User: The target is uridine phosphorylase from Spirochaetota.

Target sequence: MAFPLTPEKFSSSPFFNPSDFLSYMRSLGALKDEAPPKGVILGYQRSLVRYIMENFSTRESEGYFGRDLHYIDEAWAGNGEIALVSGFGVGAPAAAVMVEELIAWGVGSFVSMGTAGSLRADLPPGSLVLCTSAFRDEGTSRHYIAGSDPALPDPALTRRLATALSNRGLAYAAGPTWTIDAIYRETPLEVMAFRDLGALVVEMEASALFAIAAHRGVPIAACFSVSDTLAELKWRPEFHTETTKEGLEVLFAAAT

Starting minibinder: SKEIRRRFLTFVLARLIQRYRRFLIRRAENGSGGGEAQEADDKYEKEMIEIMNKVIEELKALN

This is the structural model for those sequences.
């Protein structure tokens, strides 16, 4: 308990609102007179962006969001009511700024589609994961929601995603993610701890997105494709101590 | 206050620079499309530069 946070923070006005940013951009002529999409898919990988561009009719935003926002001009997407947003960077702070601006512009719902590292041996690369909660190991979410409980996605949107996956016959796992700011400080001890808490995967944005959703009253959900695995790090009480020592011994031998 | 306004405009400019950098990288990766694609890129770049210059001028006026 080091930071001077009070319960009043969560209902207090900030110095700068995202609406102030958008009003200023509009005054500069940067926002144009285009309608916000009703829903946004947040994309993090160029391969997803390329797939969408190559397989569907799209058009770029003419305004500030420009080349990073593409309306999907397909009947199933409401002829531009759903858009892909990408290019905002990685990590909770970058995703938070983009989502806050999109919410202020008028976007009503979000689905985050990214990759995540697996914490479980039964979720190899390519496994599909539907996020049911996010452990908040990042510095953004505590500014949006109180406490330290996991952040939760919108339940109705999550159920719709589950139904859509099941209707397509797609196997998926549903469960928590571990959201972390510091990729270079992911350690074997933390992998074991979060796996013991039930986390399926690790990634960098979900808990912040869900916290913003709760604070702003806008539905957000997340799903992942597994890109890599940390599950090779086994945890057992008697094995844990020896594995840690053996790993250090191997690293030391290699360094000399 | 001037300090609050300066901080806001600095954030705005940083966001605009980030987006302009993104545009340059994507253009370099895609190469020239020719014709209408090139004209759209040139127009977008000109508009972004004009917008960034307006923000810079307002920042200068605060000093």
């Amino acid at each position: 308990m080091a930071f001077p946070l009070t319960p009043e923070k969560f209902s207090s006005s900030p110095f700068f609102n995202p609406s102030d940013f958008l009003s200023y951009m509009r005054s500069l002529g940067a926002l144009k007179d285009e309608a916000p999409p009703k829903g946004v898919i947040l994309g993090y990988q160029r391969s997803l962006v390329r797939y969408i561009m190559e397989n569907f009719s799209t058009r770029e935003s003419e305004g500030y969001f420009g080349r990073d926002l593409h309306y999907i001009d397909e009947a199933w997407a409401g002829n531009g009511e759903i858009a892909l947003v990408s290019g905002f960077g990685v990590g909770a702070p970058a995703a938070a700024v983009m989502v806050e601006e999109l919410i202020a512009w008028g976007v009503g719902s979000f689905v985050s589609m990214g990759t995540a590292g697996s914490l479980r041996a039964d979720l190899p690369p390519g496994s599909l994961v539907l996020c049911t909660s996010a452990f908040r190991d990042e510095g953004t979410s505590r500014h949006y929601i109180a406490g330290s409980d996991p952040a939760l996605p919108d339940p109705a949107l999550t159920r719709r995603l589950a139904t859509a996956l099941s209707n397509r016959g797609l196997a998926y796992a549903a469960g928590p993610t571990w959201t972390i700011d510091a990729i270079y400080r992911e350690t074997p001890l933390e992998v074991m701890a979060f796996r013991d808490l039930g986390a399926l995967v690790v990634e960098m944005e979900a808990s912040a997105l869900f916290a913003i959703a709760a604070h702003r009253g806008v539905p957000i959900a997340a799903c992942f494709s597994v890109s890599d695995t940390l599950a090779e790090l086994k945890w057992r009480p008697e094995f844990h101590t020896e594995t840690t020592k053996e790993g250090l011994e191997v690293l030391f031998a290699a360094a000399t | 206050s001037k300090e609050i306004r300066r901080r806001f405009l600095t954030f705005v400019l940083a966001r605009l620079i980030q987006r302009y950098r993104r545009f340059l990288i994507r253009r370099a990766e895609n190469g020239s499309g020719g014709g209408e694609a090139q004209e759209a890129d040139d127009k977008y770049e000109k508009e972004m530069i004009e917008i960034m210059n307006k923000v810079i001028e307002e920042l200068k006026a605060l000093n």

Reply: All structures and binding effects discussed here are computed predictions, not experimental findings.

User: The first step makes Tyr44His and Glu58Leu in the binder. What happens?

Reply: Tyr44 rests against the target's Gly66, and Glu58 hydrogen-bonds to the target's Tyr24. With both replaced, predicted binding is far weaker. No reliable bound arrangement emerges, so contacts cannot explain the loss, and neither substitution can be blamed alone.

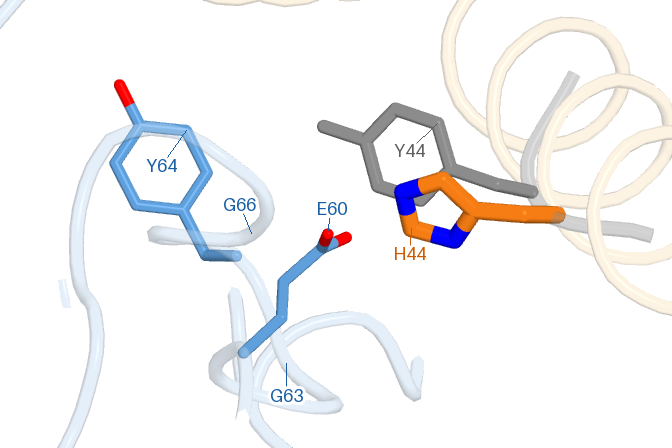
Tyr44His near the target's Tyr64 and Gly66, with the old side chain gray, the new one orange and target residues blue. Only one of the repeated predictions is pictured each time, with dashes for its possible hydrogen bonds; the text follows the consensus of the predictions, so the two can differ.

User: What about Val12Leu?

Reply: Val12, in the binder's first helix, sits against the target's Phe21 and Tyr24. Leucine is predicted to impair binding. It also reaches the target's Met25, but the binder's Leu16 loses that contact and its Arg15 leaves Phe21. The larger side chain probably crowds its neighbours.

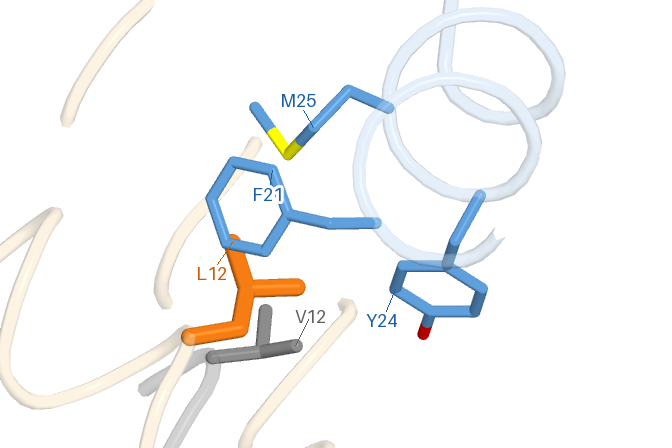
Val12Leu beside the target's Phe21, Tyr24 and Met25.

User: And Asp41Glu with Glu58Lys?

Reply: In the second helix, Asp41 forms a salt bridge with the target's Arg67, while Glu58 bonds to Tyr24. Predicted affinity is lower. Glu41 keeps the bridge, but Lys58 touches Tyr24 without a hydrogen bond, which may contribute to the loss.

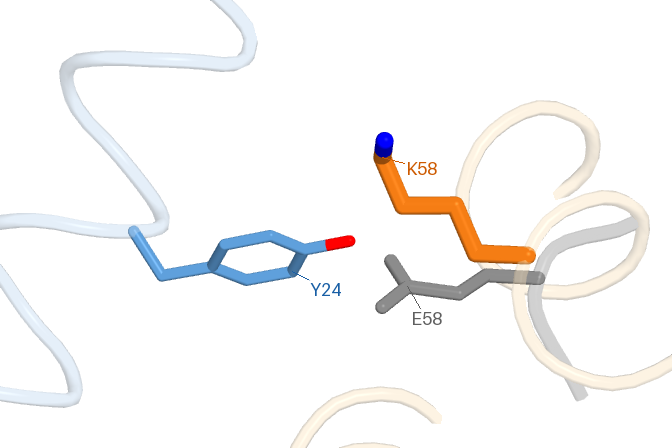
Glu58Lys beside the target's Tyr24.

User: What does Glu58Phe do alone?

Reply: It replaces the same partner of the target's Tyr24, and is expected to hurt. The modelled complex is too uncertain to show why, though the result suggests that glutamate suits this position better than a hydrophobic ring.

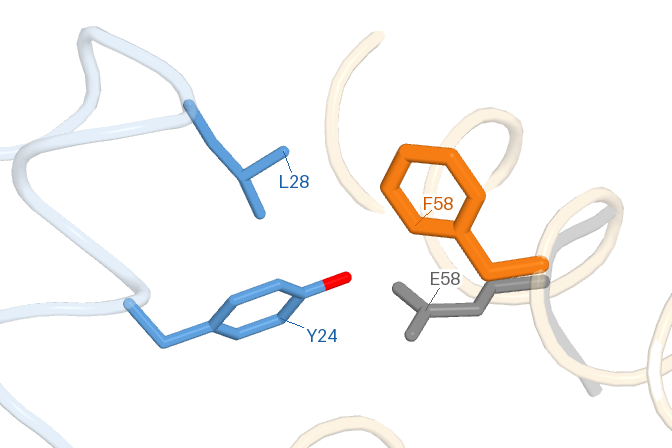
Glu58Phe with the target's Tyr24 and Leu28.

User: How do Val12Ala and Arg19Ala fare together?

Reply: Val12 touches the target's Phe21 and Tyr24. Arg19 bonds to the target backbone at Tyr64 and Phe65 and pairs with Asp68. Predicted binding is stronger, making this the best design so far. Ala12 keeps both aromatic contacts, Ala19 rests on Phe65, and the binder's Arg26 gains a salt bridge to the target's Glu60. Smaller side chains may let the helix settle more comfortably, although their separate effects are unknown.

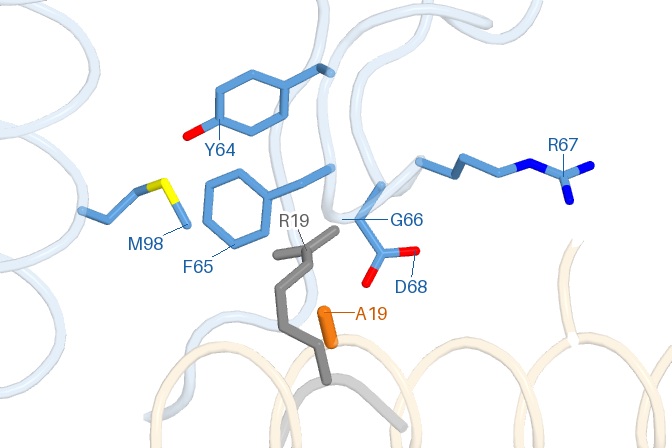
Arg19Ala with the target's Tyr64, Phe65 and Asp68.

User: With both alanines carried forward, what does Ile51Leu do?

Reply: Ile51 lies against the target's Leu28 and Ala30. The substitution lowers predicted affinity. Leucine touches the same residues, so local contacts offer no explanation, though elsewhere the binder's Arg26 loses its bridge to Glu60.

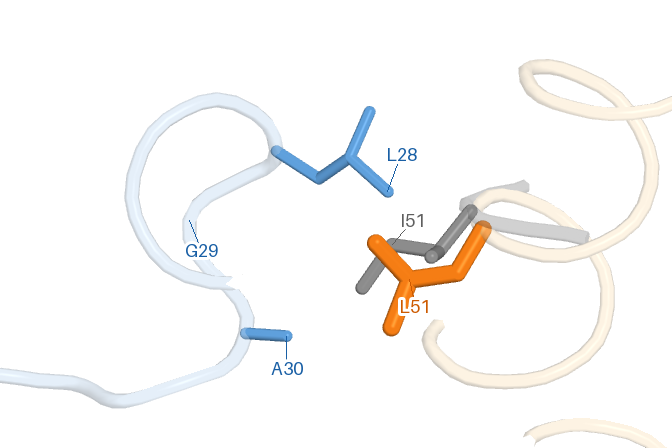
Ile51Leu beside the target's Leu28, Gly29 and Ala30.

User: What about Lys54Trp?

Reply: Lys54 leans on the target's Leu28. Tryptophan is predicted to impair binding severely. The binder cannot be placed with confidence, so poor tolerance of a rigid, bulky ring is only a guess.

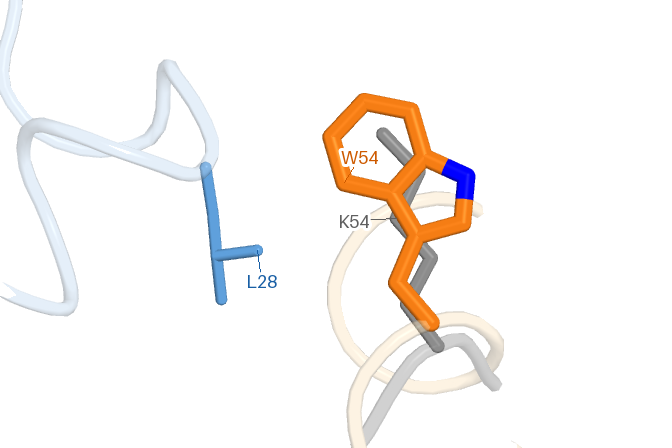
Lys54Trp beside the target's Leu28.

User: The next step combines Arg15Gly and Arg21Glu. What follows?

Reply: Arg15 lies along the target's Phe21 and Val97 and forms a salt bridge with Glu101, whereas the binder's Arg21 has no lasting target contact. Predicted affinity is much lower. Gly15 only grazes the target's Tyr64, and Glu21 remains unengaged. Losing Arg15's contacts is a plausible cause, and glycine can destabilize a helix, but neither substitution is tested alone.

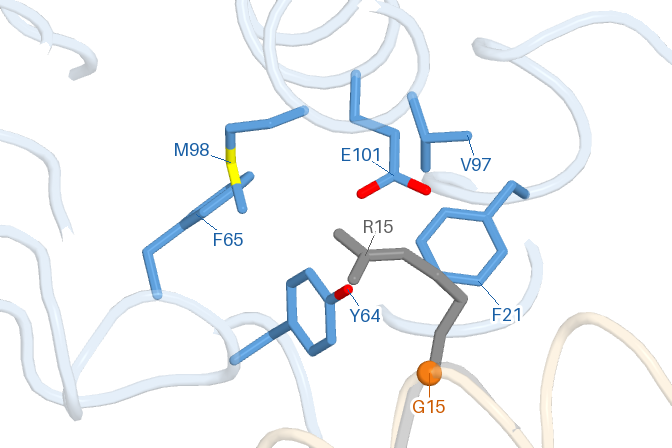
Arg15Gly with the target's Phe21, Tyr64, Val97 and Glu101.

User: And Arg22Ser with Ala40Lys?

Reply: Arg22 pairs with the target's Asp68 and touches Gly87, while Ala40 just brushes the target's Arg67. The pair is predicted to improve binding and joins the best design so far. Ser22 hydrogen-bonds to Asp68, and Lys40 forms a salt bridge with the target's Glu62. The binder's Gln18 and Phe11 also gain contacts with the target's Phe88 and Val97, respectively. The benefit could come from a closer fit, the new charge pair, or both.

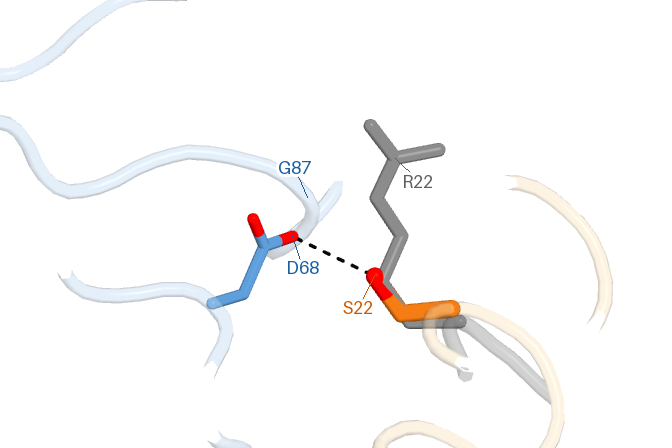
Arg22Ser beside the target's Asp68 and Gly87.

User: What do Gln38Glu and Ile51Tyr do on that background?

Reply: Gln38 has no stable target contact, and Ile51 touches the target's Leu28 and Ala30. Predicted binding is about the same, so neither substitution is kept. Glu38 stays free, while Tyr51 adds hydrogen bonds to the target's Lys32 and Gly29 backbone. These may merely replace bonds to water.

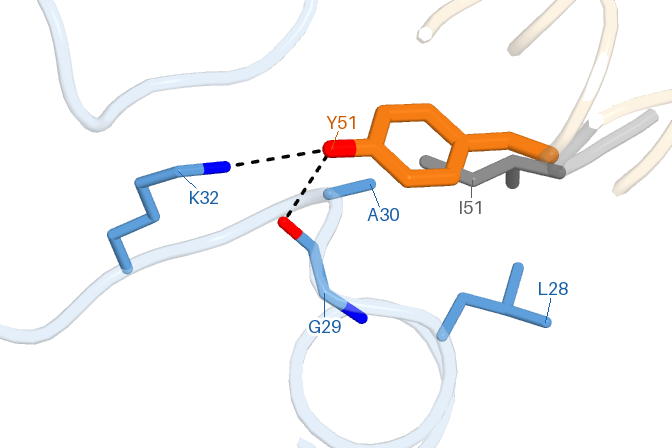
Ile51Tyr with the target's Leu28, Gly29, Ala30 and Lys32.

User: How about Ala19Glu with Glu58Gln?

Reply: Ala19 rests on the target's Phe65, and Glu58 bonds to its Tyr24. This step is expected to hurt greatly. Gln58 preserves the hydrogen bond, but Glu19 brings a negative charge close to the target's Asp68, and the binder's Arg26 loses bonds to the target's Glu60 and Gly66. Charge repulsion is a likely reason, though a cost from Gln58 cannot be excluded.

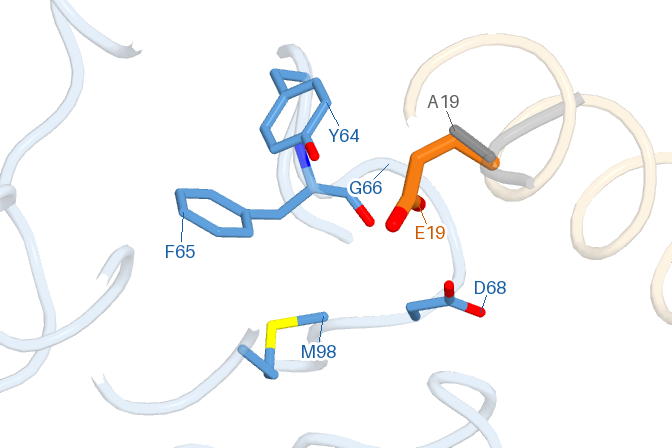
Ala19Glu with the target's Tyr64, Phe65 and Asp68.

User: What happens with Ile51Trp?

Reply: Ile51 meets the target's Leu28 and Ala30, where a helix gives way to a loop. Predicted affinity is higher, and Trp51 is carried forward. It spreads across Leu28, Gly29 and Ala30 and hydrogen-bonds to the Leu28 backbone. Its broad ring and NH donor seem to fit this surface better than leucine or tyrosine does.

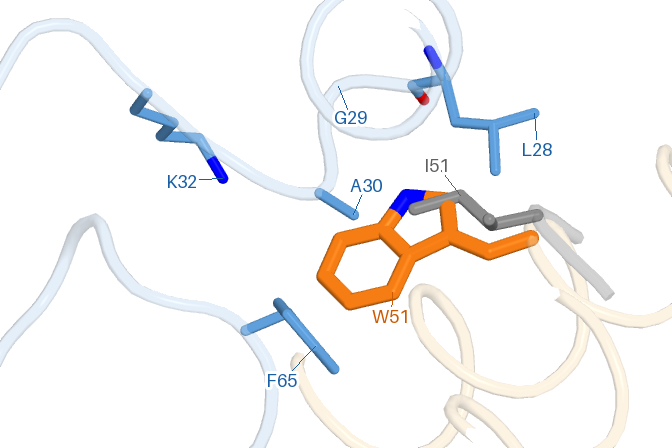
Ile51Trp with the target's Leu28, Gly29 and Ala30.

User: And Ala12Val with Lys40Glu?

Reply: Ala12 touches the target's Phe21 and Tyr24. Lys40 pairs with the target's Glu62 but now also sits near its positively charged Arg67. Predicted affinity is essentially unchanged, and the pair is not kept. Val12 retains both contacts, while Glu40 has no steady partner. Losing an attraction and a repulsion together may roughly cancel out.

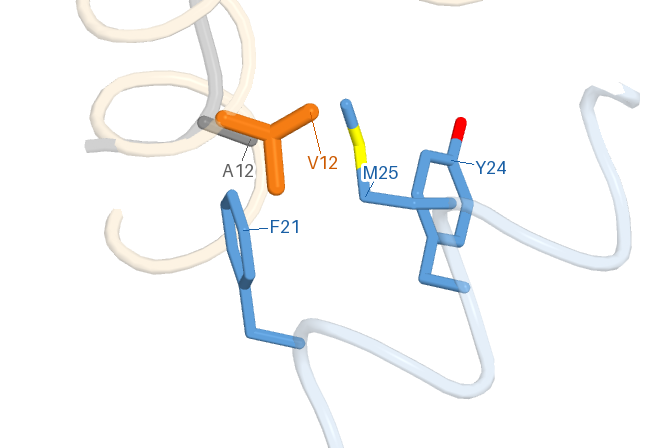
Ala12Val beside the target's Phe21, Tyr24 and Met25.

User: What does Val55Thr do?

Reply: Val55 sits against the target's Tyr24. Predicted binding holds about level, so valine stays. The similarly shaped threonine keeps the contact and adds a hydrogen bond to Tyr24, perhaps just repaying the cost of removing its hydroxyl from water.

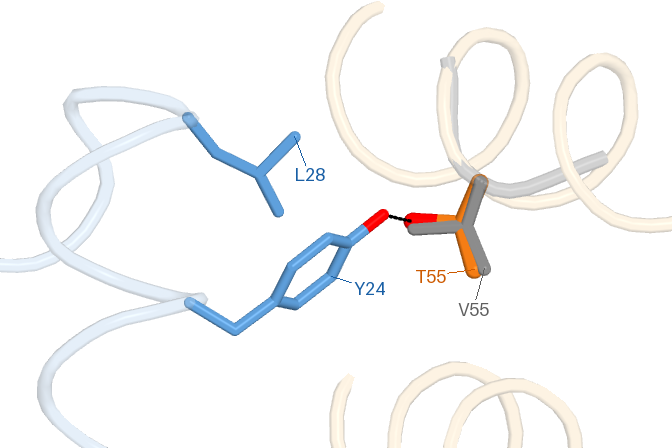
Val55Thr with the target's Tyr24 and Leu28.

User: How do Gly33Gln and Lys54Arg fare?

Reply: Gly33, in the binder's loop, has no regular target partner, while Lys54 touches the target's Leu28. The pair is expected to make little difference and is not adopted. Gln33 remains free, and Arg54 adds hydrogen bonds to the target backbone at Ser27 and Leu28. A flexible, positive side chain appears acceptable here, with no evident gain from the extra bonds.

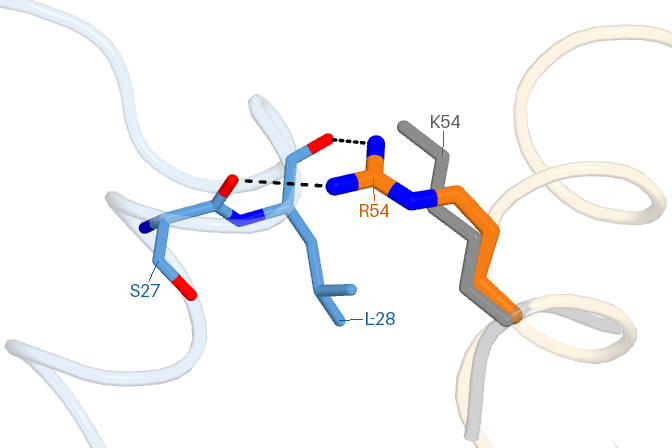
Lys54Arg beside the target's Ser27 and Leu28.

User: What about Phe23Ile with Glu47Tyr?

Reply: Phe23 skims the target's Gly66, and Glu47 only just reaches its Lys32. Predicted binding is weaker. Neither new residue holds a target contact, and the binder's Arg26 and Tyr44 lose their hydrogen bonds to the Gly66 backbone. One or both original residues may help position these neighbours.

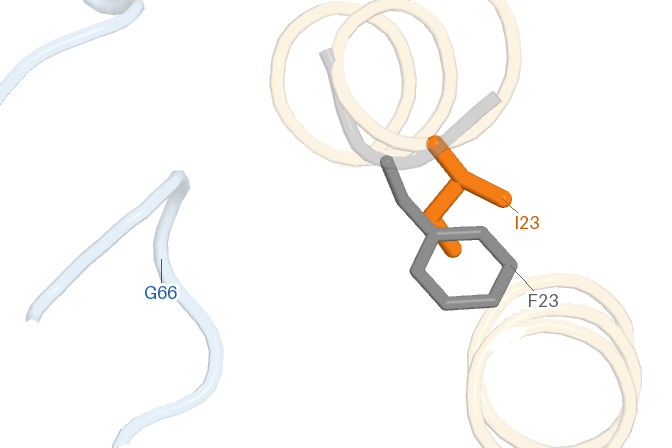
Phe23Ile near the target's Gly66.

User: Which design is best overall?

Reply: It carries Val12Ala, Arg19Ala, Arg22Ser, Ala40Lys and Ile51Trp. Its predicted binding is far stronger than the starting design's, and its interface is modelled with confidence.

Final sequence: SKEIRRRFLTFALARLIQAYRSFLIRRAENGSGGGEAQEKDDKYEKEMIEWMNKVIEELKALN

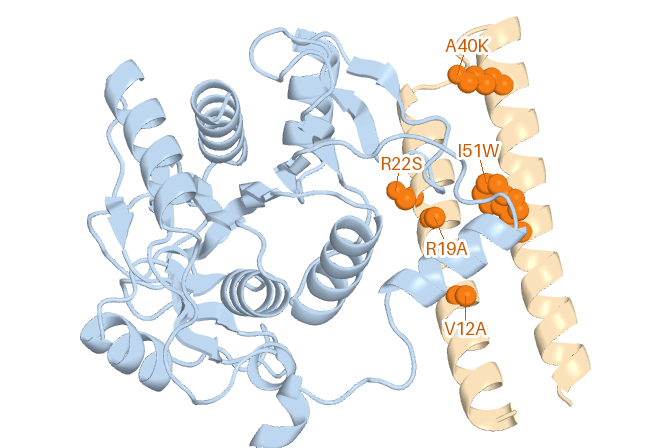
The final complex, with the target pale blue, the binder pale orange and side chains that differ from the start as orange spheres.

User: What does this target want from a binder?

Reply: The predictions favor a first helix that lays hydrophobic residues, including Ile4, Phe8, Phe11 and Leu16, over the target's patch around Phe16, Phe21, Tyr24 and Met25. The binder's Arg15, Arg26 and Glu29 add salt bridges to the target's Glu101, Asp68 and Arg46, respectively. Apart from Arg15, these roles rest on modelled contacts alone. Small side chains are favored in between: alanine or valine at binder position 12, alanine at 19 and serine at 22, though the gains come from paired substitutions.

On the second helix, the predictions favor Tyr44 against the target's Gly66, tryptophan at 51 over the target's Leu28 to Ala30, lysine or arginine at 54, and valine or threonine at 55 with glutamate at 58 beside the target's Tyr24. They disfavor leucine at 12 or 51, tryptophan at 54 and phenylalanine at 58, and probably glycine at 15 and a negative charge at 19. Extra hydrogen bonds alone do not reliably raise predicted affinity.